Substitutions in a minibinder against an HTH cro/C1-type domain-containing protein

Target sequence: MIKLTRLKEMIAEKGQTYKKCAAVIHVSPQTFTKKMHGSSMFGIEEANNLGDFLGMTGKEKIDIFLS

Starting binder, 83 residues: SKRPAYEIFGKLEEILKQVELTDDDKRAFKDHARLIKKAKGLDNALFIVYMAINFFAANAGFSPEQKRLGDEYKATIRRIVNQ

Structure prediction before any mutation:
């Protein structure tokens, strides 16, 4: 289970947009929005790359993506 | 060192030897191995191993015992990252 509220907060805290996050993980902004609503899953490379872009530690990635 | 991540990934590999993997699943295993090698630091490597356990438990037809082992390995990962 993903902590989507916490992920949304982190994106805002880092001054990022869904458009930029989508580009980082190579999906459309519409697809990224679906993932942020839990309608589509993050793949392993998507979750890892998004976490890196947002400055997450490995622990934070586990806590957020793998609740 | 990333040694604990490789050890746990090896335990997952032993489960996977007991299961009929599709070609897609074999490729997924190699992709996870590559990502572990690229990972910077133990905690990032353990994140990839945790993701791998979830992926294969969901997709490879694990028995109830194999699912329990996967849960044990995930708990071990959490203990390590919380040290």
């Amino acid at each position: 289970m993903i902590k989507l509220t916490r992920l949304k907060e982190m994106i805002a805290e880092k001054g990022q947009t869904y458009k930029k996050c989508a580009a980082v993980i190579h999906v459309s902004p519409q697809t990224f929005t679906k993932k942020m609503h839990g309608s589509s899953m993050f793949g392993i490379e998507e979750a890892n790359n998004l976490g890196d872009f947002l400055g997450m530690t490995g622990k934070e990635k586990i806590d957020i993506f793998l609740s | 060192s990333k040694r604990p991540a490789y050890e746990i990934f090896g335990k997952l590999e032993e489960i996977l030897k007991q299961v009929e993997l599709t070609d897609d699943d074999k490729r997924a295993f190699k992709d996870h191995a590559r990502l572990i090698k690229k990972a910077k630091g133990l905690d990032n490597a353990l994140f990839i191993v945790y993701m791998a356990i979830n992926f294969f438990a969901a997709n490879a037809g694990f028995s109830p015992e194999q699912k329990r082992l996967g849960d044990e390995y995930k708990a071990t990962i959490r203990r390590i990252v919380n040290q």

All structures and binding outcomes here are computed predictions, with no measured affinities behind them.

1. F47Y with I48E is likely a major setback against the starting design, the first baseline. In binder helix 3, F47 sits against target N48, K61, I62, F65 and L66, and I48 against target I44 and N48. The variant has no reliable modelled pose. A hydroxyl and a carboxylate may be costly to bury on this largely nonpolar surface.

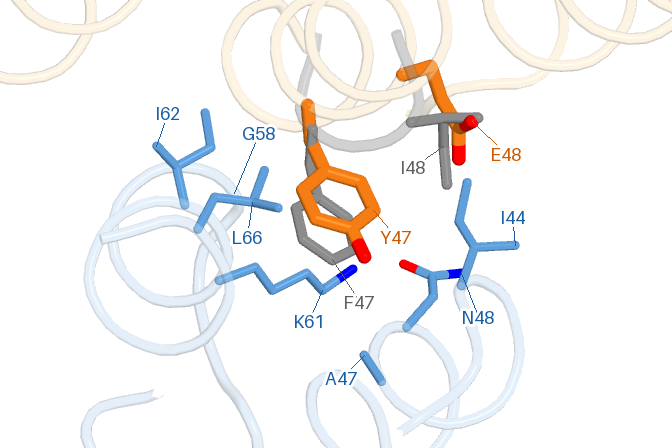
F47Y and I48E near target I44, N48, I62 and L66, with old side chains gray, new ones orange and target residues blue. In every panel, a dashed line is a polar contact in that particular model; the description keeps to bonds found in a majority of the models.

2. Predicted binding after D43H and F47W: sharply reduced. In the baseline, binder D43 rests against target G58, at the start of a helix. The variant cannot be placed with confidence. Tryptophan keeps position 47 aromatic but may be too bulky, while histidine removes a negative charge suited to a helix's amino end.

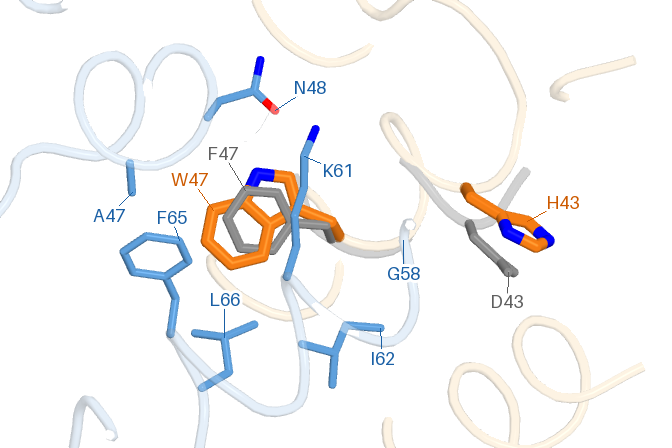
F47W and D43H near target G58, K61, I62 and F65.

3. The predicted effect of D43Q and R78N on binding, judged against the baseline, is a large reduction. R78, in binder helix 4, forms a salt bridge with target D63 and a hydrogen bond to the target L66 backbone. Asparagine is short and neutral, and glutamine removes the charge beside target G58. Either could explain why no dependable complex emerges.

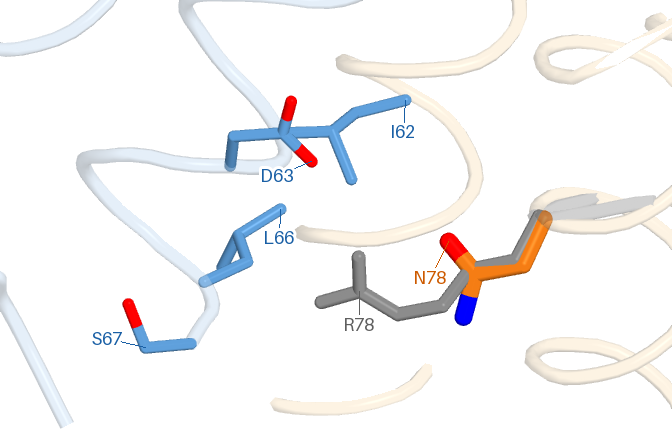
R78N, with the variant overlaid on the baseline pose, near target D63 and L66.

4. For L46G with F47Y, the predicted outcome is a large loss of affinity. Binder L46 only grazes target I62, but glycine could loosen helix 3 right beside the ring at 47. The binding mode becomes uncertain. Tyrosine at 47 has now lost with different partners, which casts suspicion on its hydroxyl.

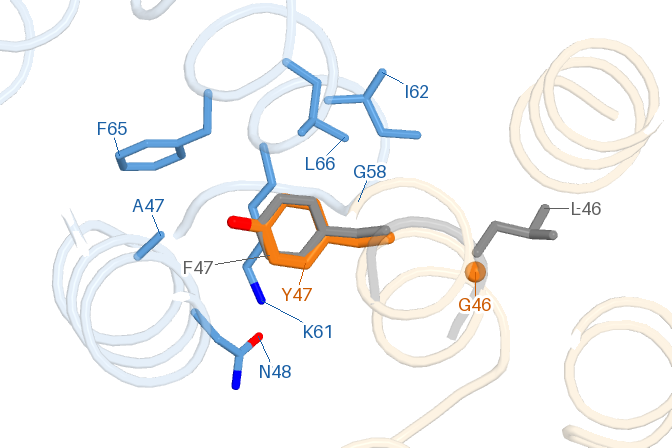
F47Y and L46G near target K61, I62, F65 and L66.

5. The F47L, N82Q variant shows much weaker predicted binding. Leucine stays hydrophobic but lacks the broad face of F47, and glutamine lengthens the helix 4 side chain that hydrogen-bonds to target K59. No convincing pose results. Hydrophobicity alone may not suffice at 47, though N82Q could contribute.

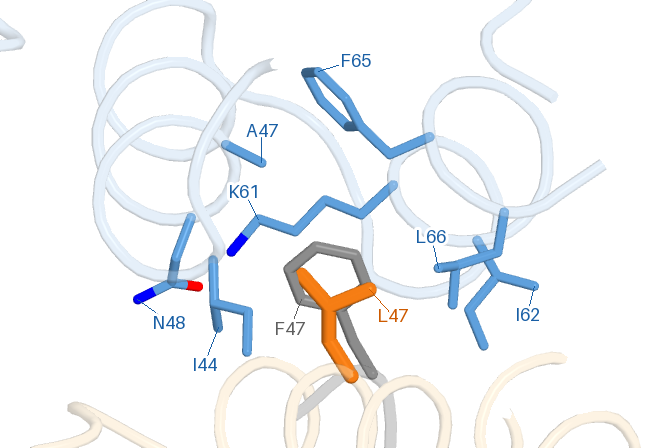
F47L near target N48, I62, F65 and L66.

6. D23P, Y50K and F55H together are likely an improvement, and become the baseline. Binder positions 23 and 55 have no steady target contact before or after. In helix 3, Y50 lay against target I62 and L66, whereas K50 keeps only L66. R78 loses its bonds to target D63 and L66, L35 leaves target E45, and V81 gains target K59. These contacts do not explain the gain, which could arise within the binder's own fold.

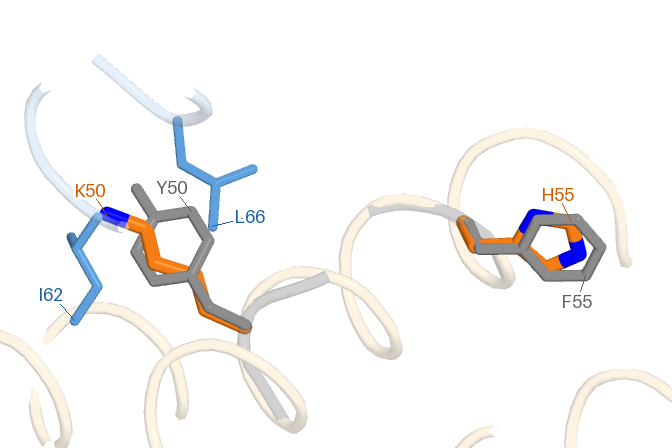
Y50K and F55H near target I62 and L66.

7. Predicted binding after K50Y and N54W: reduced. Y50 again reaches target I62 as well as L66. Binder N54 scarcely meets target L66, while W54 lies against it and target M41. R78 recovers its bonds, and N82 hydrogen-bonds to target K59. The richer interface fares worse, so added contacts are a poor guide here, and K50 and N54 stay.

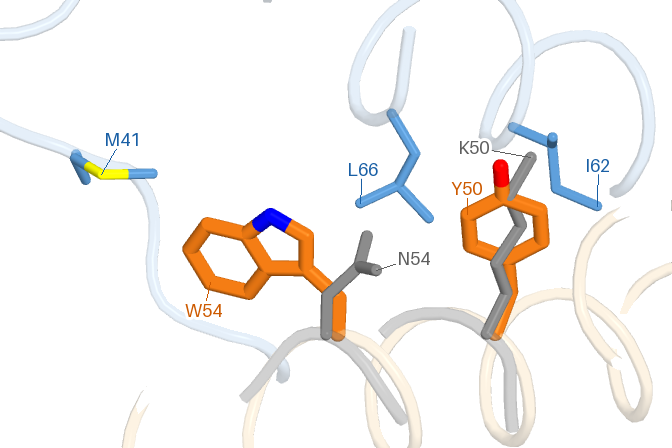
K50Y and N54W near target M41, I62 and L66.

8. The computed effect of L35F and I48S on binding is a large reduction. In binder helix 2, F35 extends beyond the target I44 contact of L35 to E45 and N48, while R34 loses its salt bridge with target E45. S48 keeps target I44 but loses N48. Small, polar serine probably covers this patch poorly, and the lost bridge may add to the cost.

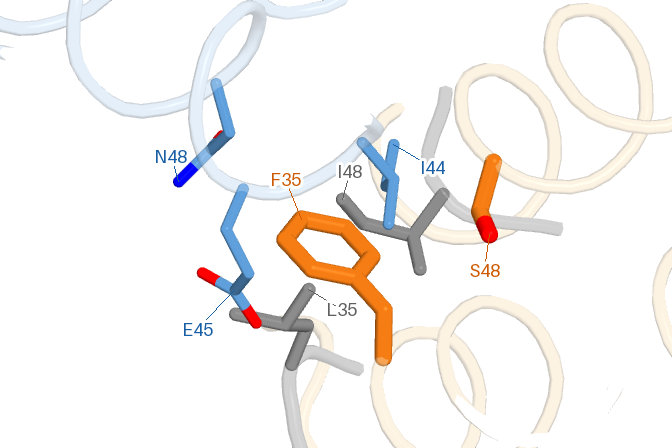
L35F and I48S near target I44, E45 and N48.

9. For R34S with D43E, the prediction is a steep loss of affinity. Serine cannot replace the salt bridge from R34 to target E45. Glutamate keeps the charge of D43, which sits against target G58 and K59, but carries it farther out. With no trustworthy pose, the lost bridge and the extra length are both plausible causes.

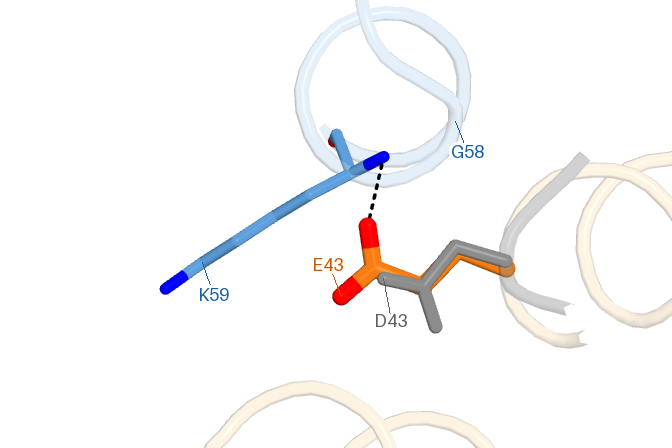
D43E near target G58 and K59.

10. The R34E, F47M variant shows greatly reduced binding in the model and has no well-defined placement. E34 would put a negative charge where arginine pairs with target E45, inviting repulsion. Flexible methionine replaces a rigid ring that, in this baseline, touches target A47 along with its earlier partners. Either could be disruptive.

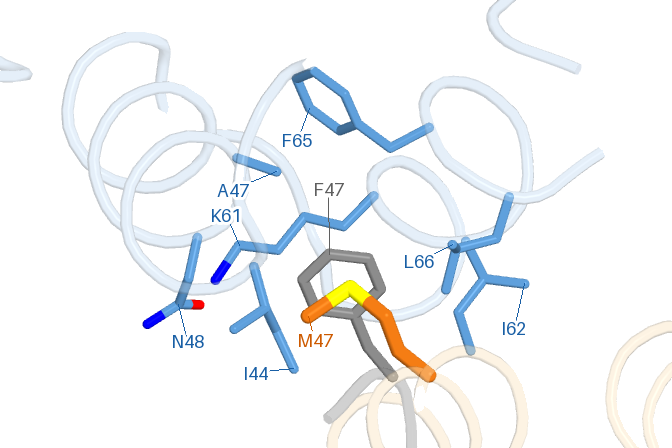
F47M near target A47, N48, I62, F65 and L66.

11. H32E, L35Y and M51E together are likely a severe setback. All three original binder side chains lie against target I44, and M51 also reaches target L66. The variant yields no credible complex, perhaps because carboxylates and a hydroxyl would surround an isoleucine that offers them no polar partner.

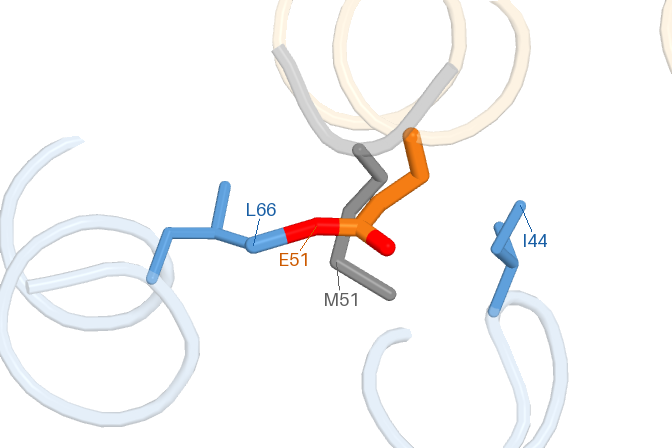
M51E near target I44 and L66.

12. Predicted binding after I48T and K50R: greatly reduced. R50 keeps the target L66 contact and adds a hydrogen bond to its backbone, and binder L35 regains target E45. T48, however, only brushes target I44 and loses N48. Together with I48S and I48E, this suggests that position 48 needs a substantial nonpolar side chain, though R50 may share the cost.

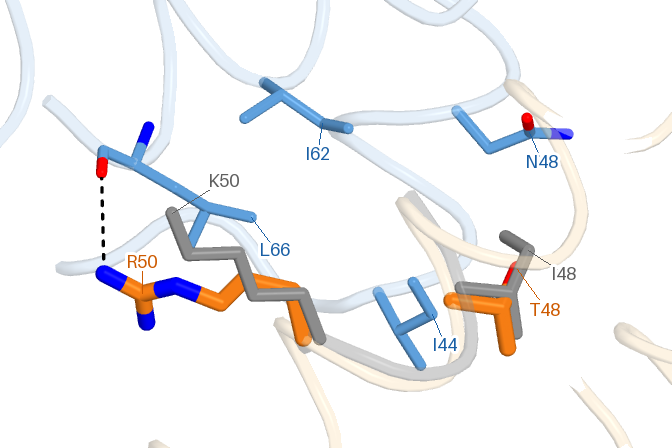
K50R and I48T near target I44, N48, I62 and L66.

13. Against the baseline, the modelled effect of N44T and F47Q is a large drop in binding. N44, in binder helix 3, hydrogen-bonds to target K61, and shorter threonine may not reach it. Glutamine brings a polar amide to the spot beside target I62, F65 and L66. The pose is unresolved, consistent with losing a hydrophobic anchor.

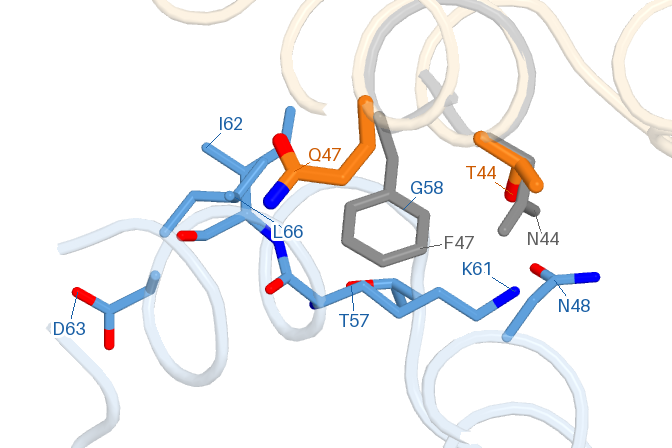
F47Q and N44T, with the variant overlaid on the baseline pose, near target N48, K61, I62 and L66.

14. For D43K with V81Y, the predicted outcome is a large loss of affinity. K43 would bring a positive charge next to target K59. In binder helix 4, tyrosine may crowd the space that compact V81 occupies against target K59 and I62. No reliable pose is available to tell these explanations apart.

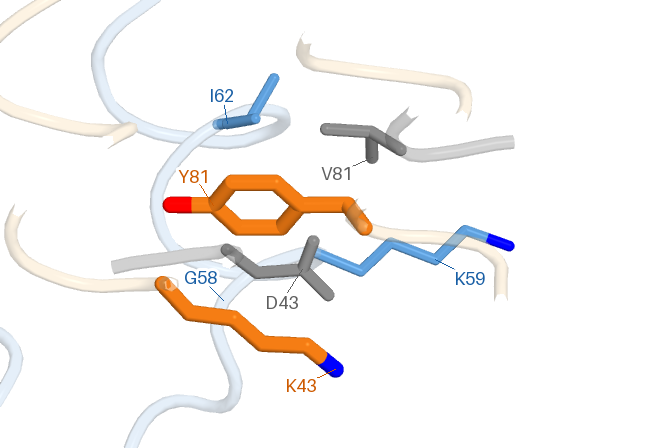
V81Y and D43K near target G58, K59 and I62.

15. The G41A, K50H variant shows improved predicted binding and becomes the baseline. H50 contacts target L66 as K50 did, and loop position 41 has no steady target contact either way. Binder D43 now hydrogen-bonds to the backbone of target G58 and K59, and N44 bonds to target N48, which I48 no longer touches. Alanine may steady the loop and help D43 cap the target helix, but its effect is not isolated.

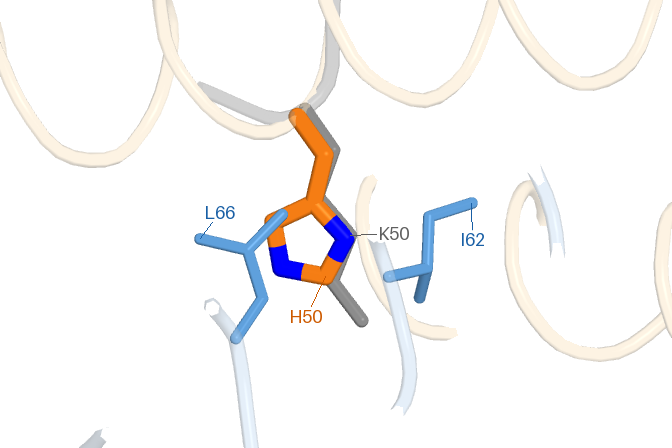
K50H near target I62 and L66.

16. L35F with H50W is likely a setback. F35 touches target I44 and E45, as L35 now does, and W50 adds target I62 to L66. Binder N44 trades its bond to target N48 and its packing against K61 for a bond to the G58 backbone. The salt bridge from R34 to target E45 disappears, as in the earlier F35 variant, suggesting that the ring disturbs it. The baseline stands.

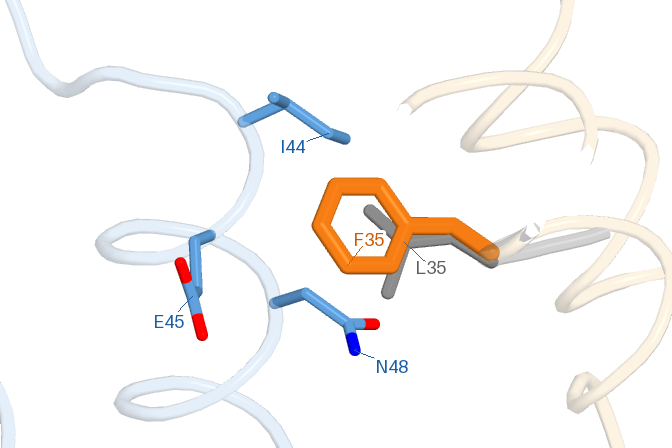
L35F near target I44, E45 and N48.

17. Predicted binding after N44M and F47I: sharply reduced. Methionine cannot reproduce the hydrogen bonds from N44 to target N48 and K61, and branched isoleucine has a very different shape from the phenyl ring. The complex is no longer confidently modelled, and either change could be responsible.

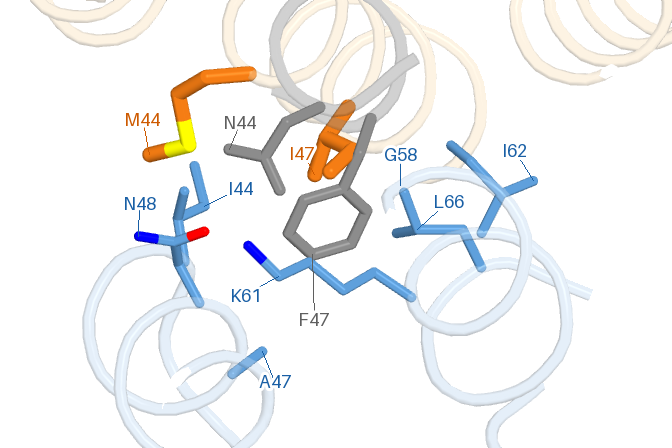
F47I and N44M near target N48, K61, I62 and L66.

18. The predicted effect of N44S, F47V and N54V on binding is a large reduction, with no dependable pose. Serine may fall short of target N48 and K61, and valine probably leaves much of the F47 site empty. N54 has only a marginal contact with target L66, though valine there could also weaken helix 3.

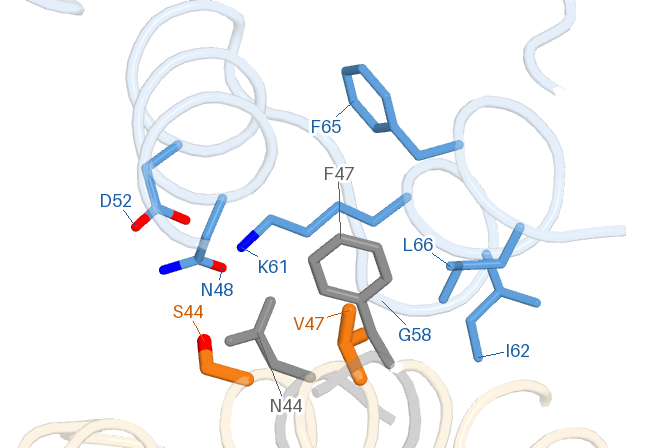
F47V and N44S near target N48, K61, I62 and F65.

19. For H50K with M51G, the predicted outcome is a gain of affinity, and both are kept. K50 retains target L66 and hydrogen-bonds to its backbone, while R78 loses its own bond there. G51 gives up most of the packing of M51 against target I44 and L66. Meanwhile F47 gains target I44 and A47, and I48 regains target N48, although N44 loses its N48 bond and K61 packing. Removing methionine may let helix 3 settle closer, but neither substitution is tested alone.

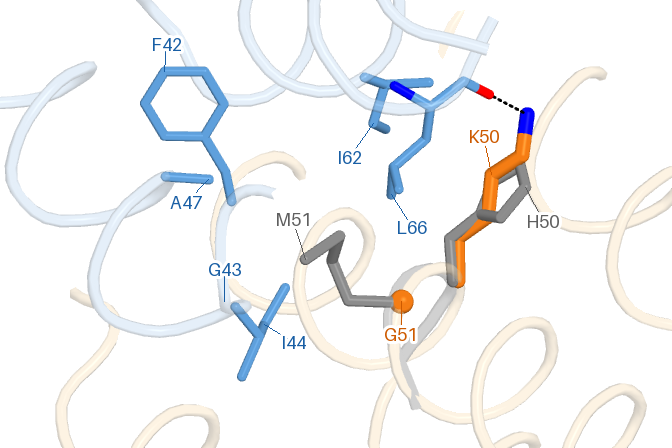
M51G and H50K near target I44, A47, I62 and L66.

Variant 19 is the best design overall. It carries D23P, G41A, Y50K, M51G and F55H, and is predicted to bind far better than the start, with a confidently modelled interface.

Final binder: SKRPAYEIFGKLEEILKQVELTPDDKRAFKDHARLIKKAKALDNALFIVKGAINHFAANAGFSPEQKRLGDEYKATIRRIVNQ

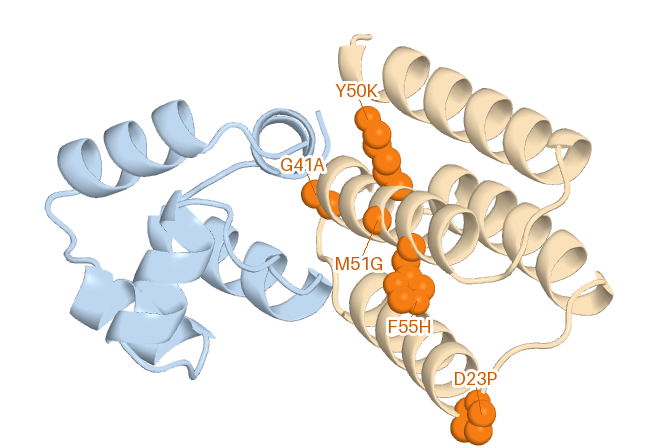
The final complex, with the target pale blue, the binder pale orange and side chains that differ from the start as orange spheres.

The predictions favor a hydrophobic center on binder helix 3. F47 meets target I44, A47, N48, K61, I62, F65 and L66, and every variant replacing it fares much worse, whether the replacement is larger, smaller or polar. I48 supplies nonpolar bulk against target I44 and N48. H32 and L35 also cover target I44, and compact V81 sits against target K59 and I62.

Around this center, the predictions favor well-matched polar groups: positive R34 for target E45, short, acidic D43 for the backbone of target G58 and K59, and the N44 amide for target K61. Lysine at 50 suits target L66 and its backbone, although histidine also appears in an improved design. Position 51 can be as small as glycine, and the salt bridge from R78 to target D63 appears dispensable.

The predictions disfavor acidic or small polar replacements facing target I44, charge reversals at 34 or 43, and large aromatic rings at 35, 50, 54 or 81, even where they add contacts. Because every variant combines substitutions, these preferences are inferences, best supported where they recur, as at 43, 47 and 48.